Researcher: The bacterial nucleoid-associated protein CLDAP_17890 ends in a phenylalanine, which lies in the site for this 74-residue minibinder.

Target: MMSKKQRGFGGRGGFGGGMPNMNSILSQVQKLQEEMEKTQAALAAEEITVSAGGGAVTLVITGAREFKSLTIKPEVVDPDDVEMLQDLLLAAMNDALAQVKKLEEERLGGLTGGLGLPPGLF

Starting binder: SKVRRATAKAVRRLRRETGISRRRERRIAKALQELIERLLRENGGPLDTSSDFLNEVASLLVEPFKSIVLILNR

The predicted pose of the binder on its target:
């Protein structure tokens, strides 16, 4: 365990339990790197389902902002009222982007908090 | 300090590759410095560890930061 005030070893790391271990430090760094990369990859792959018009339009987006699917109920496909469909699609797409932004903040906030890093770093 | 210089070097490279602002660069460099110093304390390492080791540590930790920055700047 690390000493807060001194190495406790007669001026430097003595023999026994207080000796610094560079391989242990490097191993911990590599584990942190892997954890950060895994969190970022999981965020990018996470899927969010968004709806507008009471389910008339449904889409799925990933944390990487890749749209995976779009479903439009036939009941809202009216050639005499294309503007309504356009509005539903815009509402769903804008809501999806907002939800992805919220997801990013939650997942990256969890990662940075767990590492002791300040919020809003990115 | 050696840790400060190692983090500054690694995060400056990050800025060149990603285009983050100088303000963001300084905040990330400070956060990375504090993280590395904590890791050294928790593992009994001296704060004046070799520059080559500290540069490697900073480089390893910066790589996932780059991925996150690229996601957030889309």
């Amino acid at each position: 365990m690390m000493s807060k005030k001194q190495r406790g070893f007669g001026g430097r790391g003595g023999f026994g339990g207080g000796m610094p271990n560079m391989n242990s430090i490097l191993s911990q760094v590599q584990k942190l790197q892997e954890e950060m990369e895994k969190t970022q990859a999981a965020l990018a792959a996470e899927e969010i389902t968004v709806s507008a018009g009471g389910g008339a339009v449904t889409l799925v987006i990933t944390g990487a902002r890749e749209f995976k699917s779009l479903t439009i109920k036939p009941e809202v496909v009216d050639p005499d009222d294309v503007e309504m469909l356009q509005d539903l699609l815009l509402a769903a797409m804008n809501d999806a982007l907002a939800q992805v932004k919220k997801l990013e903040e939650e997942r990256l906030g969890g990662l940075t908090g767990g590492l002791g890093l300040p919020p809003g770093l990115f | 300090s050696k840790v400060r210089r190692a983090t500054a070097k690694a995060v400056r490279r990050l800025r060149r590759e990603t285009g983050i602002s100088r303000r963001r660069e300084r905040r990330i460099a400070k956060a990375l410095q504090e993280l590395i110093e904590r890791l050294l304390r928790e593992n009994g390492g001296p704060l004046d560890t070799s520059s080559d080791f500290l540069n490697e540590v900073a480089s390893l930790l910066v790589e996932p930061f780059k991925s996150i920055v690229l996601i957030l700047n889309r």

How do they meet?

Modeller: The binder's second and third helices gather around that residue, Phe122, and its neighbour Leu121, and cover a helical target surface from Met22 to Gln40. All structures and outcomes here are computed predictions, not measurements.

Researcher: Is predicted binding better with arginine in place of the binder's Leu60?

Modeller: Far better, and the arginine is kept. Both residues touch the target's Val29 and Gln33, with a backbone hydrogen bond to the latter. Binder Leu61 gains target Leu32 while binder Leu40 loses target Ile25, but these small shifts don't explain so large a gain.

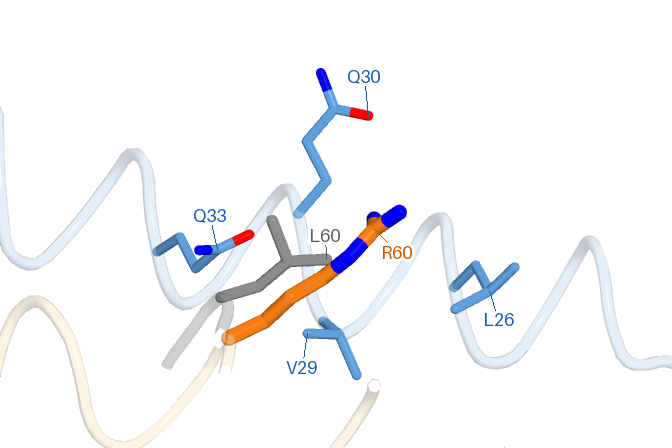
Arginine (orange) in place of Leu60 (gray), with target Val29 and Gln33 (blue). In every panel, a dashed line is a polar contact in that particular model; the text goes by what most predictions agree on, which may be fewer bonds.

Researcher: Is valine in place of Leu39 an improvement over the best design so far?

Modeller: No, a large predicted step backward. Leucine rests against the target's Gln28; valine keeps that and adds Ile25, though binder Ile68 loses target Gln40. A shorter side chain, branched near the backbone, may suit this second-helix position poorly.

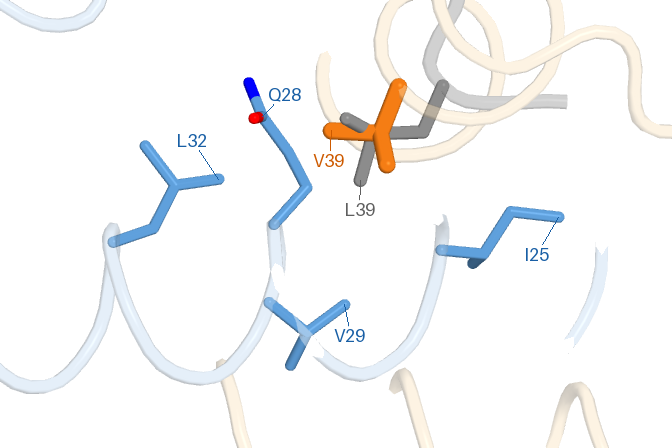
Valine in place of Leu39, near target Ile25 and Gln28.

Researcher: Suppose tyrosine stands in place of Phe53. What happens?

Modeller: Binding is expected to weaken sharply. This third-helix phenylalanine lies against the target's Met22, Ile25 and Leu26. Tyrosine loses Ile25, the binder shifts, and contacts further along the helix disappear. The hydroxyl probably fits badly in this nonpolar patch.

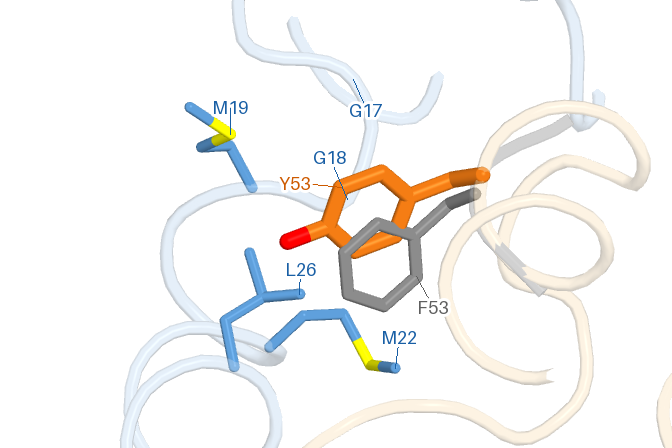
Tyrosine in place of Phe53, with the old binder overlaid on the new pose, near target Met22 and Leu26.

Researcher: Would valine in place of Ile28 be a step backward?

Modeller: Yes, modelled binding worsens greatly. Isoleucine reaches from the second helix to the target's Leu121, whereas valine, one carbon smaller, only grazes Leu121 and Phe122. That extra reach seems to help hold the target's tail.

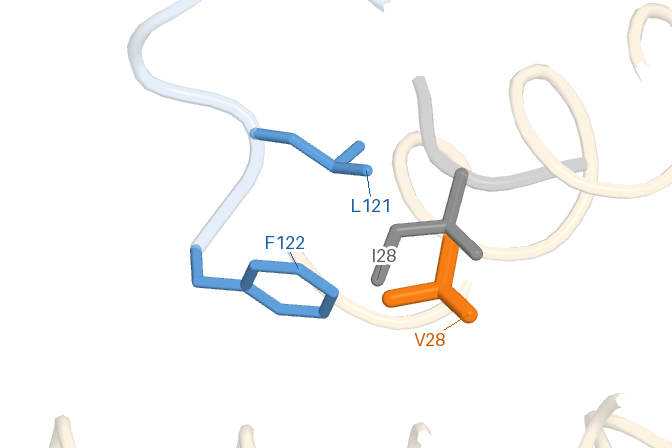
Valine in place of Ile28, beside target Leu121 and Phe122.

Researcher: Is predicted binding better with valine in place of Gly45, or not?

Modeller: Better, yes, and it carries forward. This loop glycine has no lasting contact with the target. Valine meets the target's Asn21 and Ile25, plausibly extending the nonpolar interface.

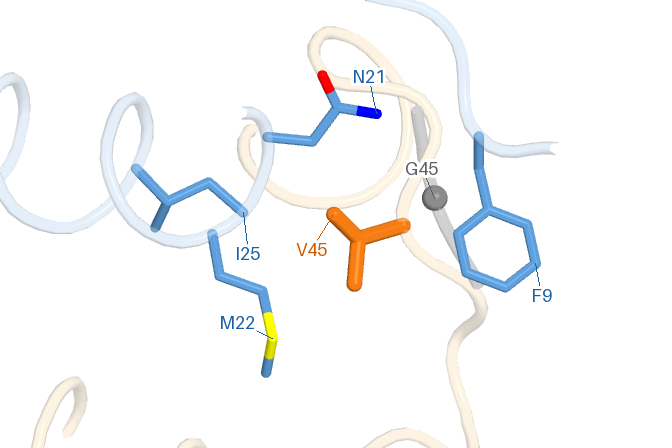
Valine in place of Gly45, near target Asn21 and Ile25.

Researcher: Does phenylalanine in place of Arg27 improve on that design?

Modeller: No, it is predicted to be far worse. Arginine touches the target's Leu121 and hydrogen-bonds to the Gly120 backbone. The ring touches both without that bond, and binder Arg24 and Ala31 also lose contacts with the tail. A rigid ring may unsettle that whole stretch.

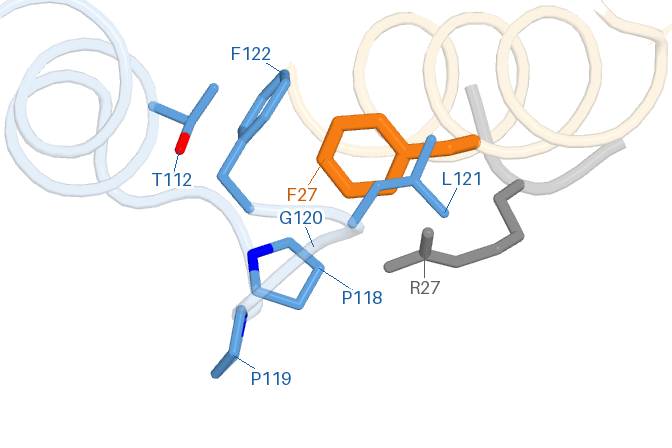
Phenylalanine in place of Arg27, beside target Gly120 and Leu121.

Researcher: What would happen with lysine in place of Arg24?

Modeller: Little change is predicted, so arginine stays. Lysine preserves the packing and backbone hydrogen bond at target Phe122, losing the bond to Leu121. Either long, positive side chain apparently suits the chain's end.

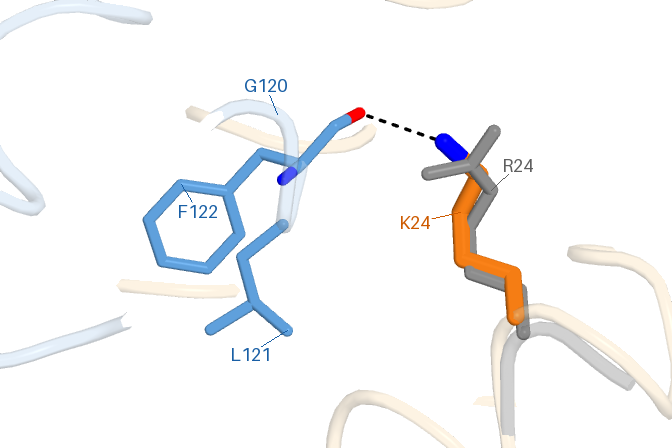
Lysine in place of Arg24, beside target Leu121 and Phe122.

Researcher: Would tyrosine in place of Phe65 set the binder back?

Modeller: Yes, computed binding falls steeply. Both rings contact the target's Met36 and Phe122, but binder Arg24, Arg27 and Ile28 each lose a contact with the tail. Accommodating a hydroxyl may displace that segment.

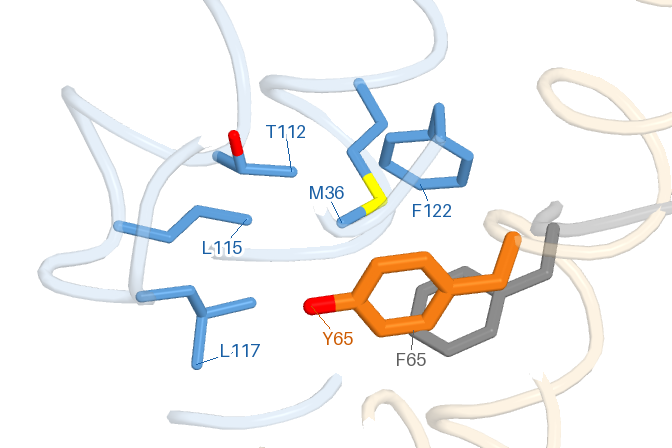
Tyrosine in place of Phe65, near target Met36 and Phe122.

Researcher: Is modelled binding better with tryptophan in place of Ile68?

Modeller: No, it's worse. Isoleucine nestles among the target's Met36, Gln40, Leu108, Leu111 and Phe122. Tryptophan reaches Thr39, Leu43 and Arg107 but gives up Met36, Leu111 and Phe122, suggesting it is too bulky for the original pocket.

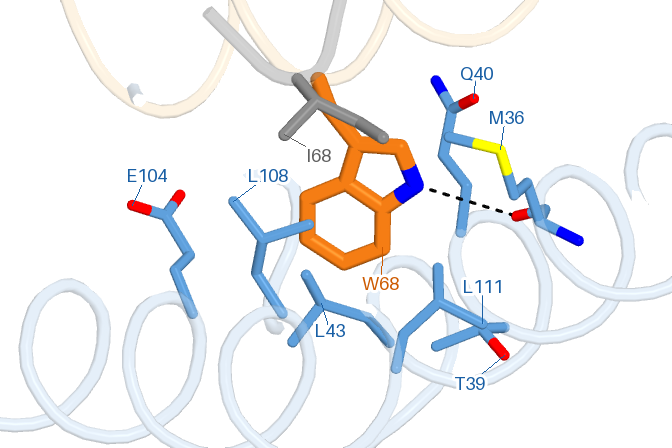
Tryptophan in place of Ile68, among target Met36, Gln40, Leu43 and Leu108.

Researcher: Is phenylalanine in place of Val45 an improvement?

Modeller: No, the prediction is much poorer. The ring adds target Pro20 and Met22 to valine's contacts, but binder Arg24, Asn43 and Ser67 each lose a hydrogen bond. Extra bulk in this loop may compromise the fit elsewhere.

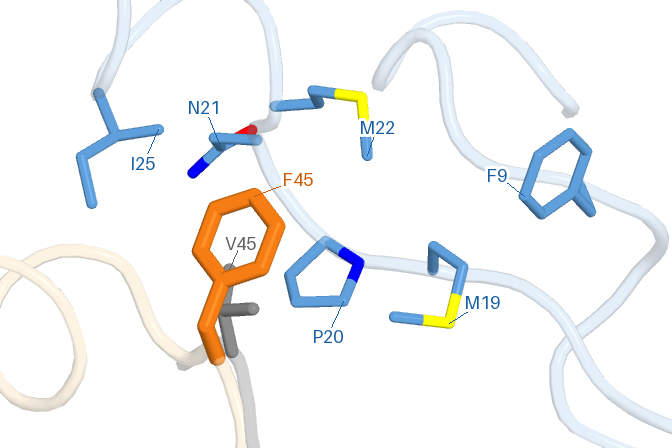
Phenylalanine in place of Val45, near target Pro20, Asn21, Met22 and Ile25.

Researcher: Suppose leucine goes in place of Ile68. What follows?

Modeller: Binding is expected to weaken. Leucine retains target Gln40, Leu108 and Phe122 but misses Met36 and Leu111, as tryptophan does. Since leucine and isoleucine are the same size, the branching pattern probably matters.

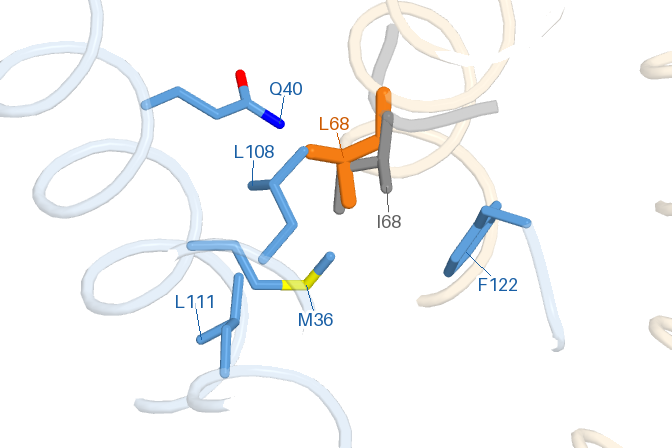
Leucine in place of Ile68, among target Met36, Leu108 and Leu111.

Researcher: Would valine in place of Pro64 be a step backward?

Modeller: No, a large predicted step forward, and it is kept. Valine adds target Leu32 to proline's contacts with Gln33 and Met36. Binder Val57, Phe65 and Ser67 gain contacts too, although the second helix loses some. Proline lacks the amide hydrogen that helices use, so replacing it may let the third helix settle better.

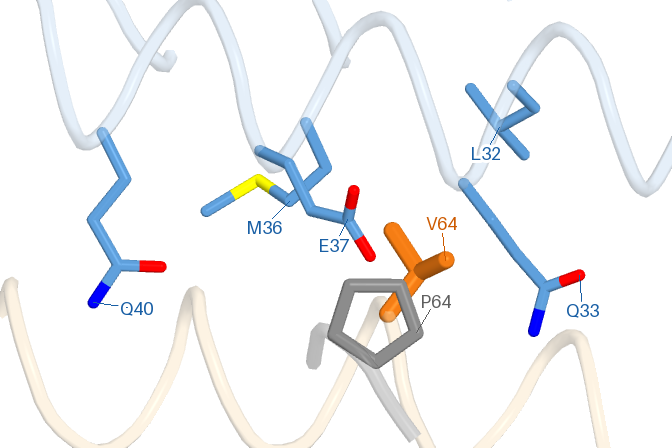
Valine in place of Pro64, against target Leu32, Gln33 and Met36.

Researcher: Is predicted binding better with threonine in place of Asn43?

Modeller: Not better, essentially unchanged, so asparagine stays. Threonine drops the hydrogen bonds to target Ser24 and Gln28 but keeps the Ile25 contact and the backbone bond to Asn21. The lost bonds appear dispensable.

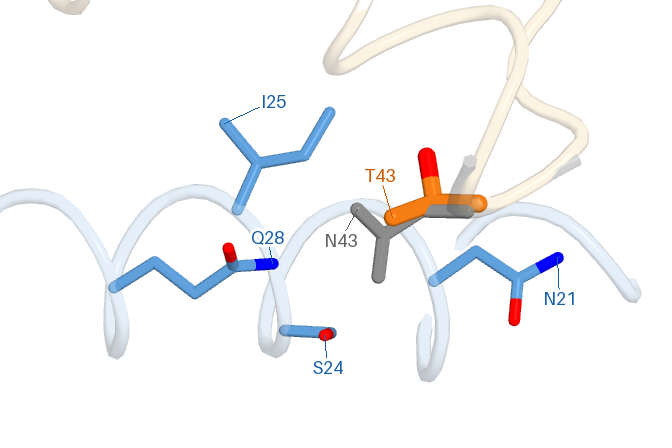
Threonine in place of Asn43, near target Ser24, Ile25 and Gln28.

Researcher: Does arginine in place of Val57 improve on the best design so far?

Modeller: No, modelled binding is far weaker. Valine touches the target's Ile25. Arginine also reaches Leu26, but binder Phe53 loses that same partner, and binder Asn43 and Val45 lose contacts too. A long, charged side chain probably crowds this nonpolar patch.

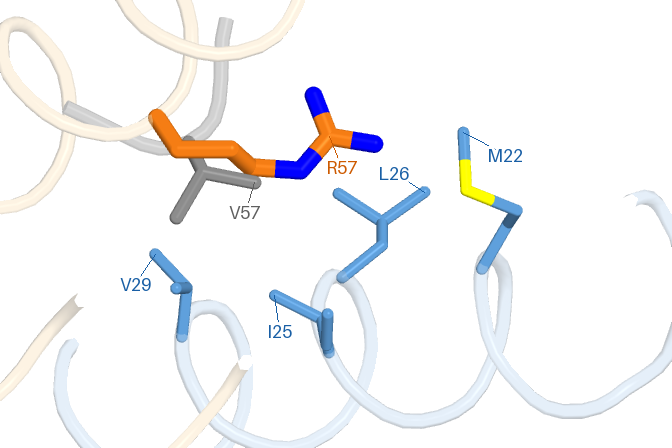
Arginine in place of Val57, beside target Ile25 and Leu26.

Researcher: And what happens with tryptophan in place of Val57?

Modeller: Binding is predicted to weaken greatly. Tryptophan keeps target Ile25 and adds Val29, while binder Leu39 loses target Ile25 and binder Arg60 loses target Gln33. Together with arginine, this suggests limited room regardless of charge.

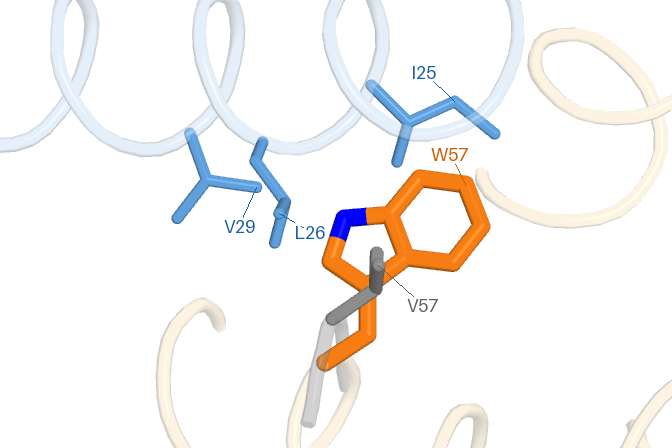
Tryptophan in place of Val57, beside target Ile25 and Val29.

Researcher: Would phenylalanine in place of Leu39 be a setback?

Modeller: No, the prediction is more like standing still, and leucine stays. In the best design so far, leucine touches target Ile25; phenylalanine adds Val29. This position seems to tolerate a larger nonpolar residue better than a smaller one.

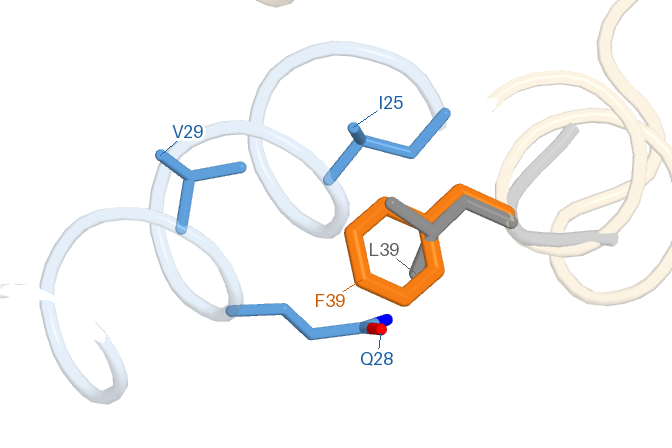
Phenylalanine in place of Leu39, near target Ile25 and Val29.

Researcher: Is computed binding better with methionine in place of Arg27?

Modeller: It's about the same, so arginine remains. Methionine loses the bond to target Gly120 and only brushes Leu121, but binder Arg24 now bonds to the Gly120 backbone. That compensation may explain why flexible methionine is tolerated where phenylalanine is not.

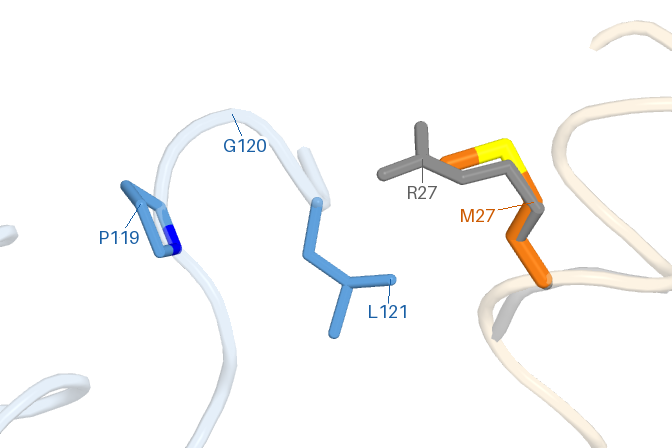
Methionine in place of Arg27, beside target Gly120 and Leu121.

Researcher: Which design is best overall?

Modeller: The one with arginine in place of Leu60 and valine in place of both Gly45 and Pro64. It is predicted to bind far better than the start, with a confidently modelled interface.

Its sequence: SKVRRATAKAVRRLRRETGISRRRERRIAKALQELIERLLRENGVPLDTSSDFLNEVASRLVEVFKSIVLILNR

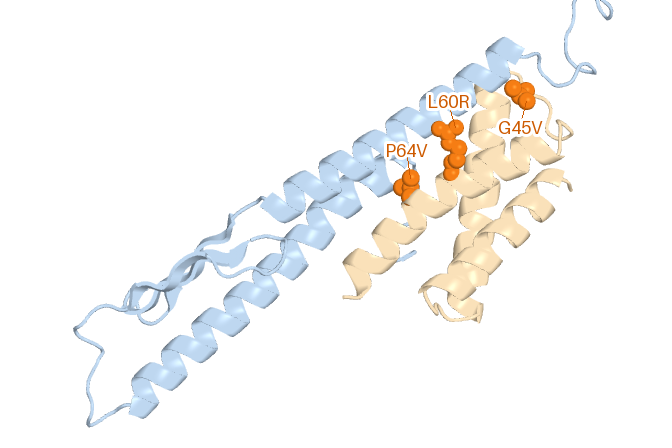
The final complex, with the target pale blue, the binder pale orange and the substituted side chains as orange spheres.

Researcher: What does this target want from a binder?

Modeller: The predictions favor closely fitted nonpolar side chains in two regions. Around the target's Leu121, Phe122 and Met36, they favor the binder's Ile28 for its reach, Phe65 as a plain aromatic ring, Ile68 for its shape, and valine over proline at 64. Hydrogen-bond donors should face the tail's backbone, with arginine or lysine serving at binder position 24.

Along the target's Asn21 to Gln33, they favor the binder's Phe53, compact valines at 45 and 57, leucine or phenylalanine at 39, and arginine over leucine at 60.

They argue against adding hydroxyls to the binder's rings at 53 and 65, shortening 28 or 39, reshaping 68, and placing aromatic bulk at 27, 45 or 57. Touching more target residues is no assurance of a better prediction, particularly when neighbouring contacts are lost in exchange.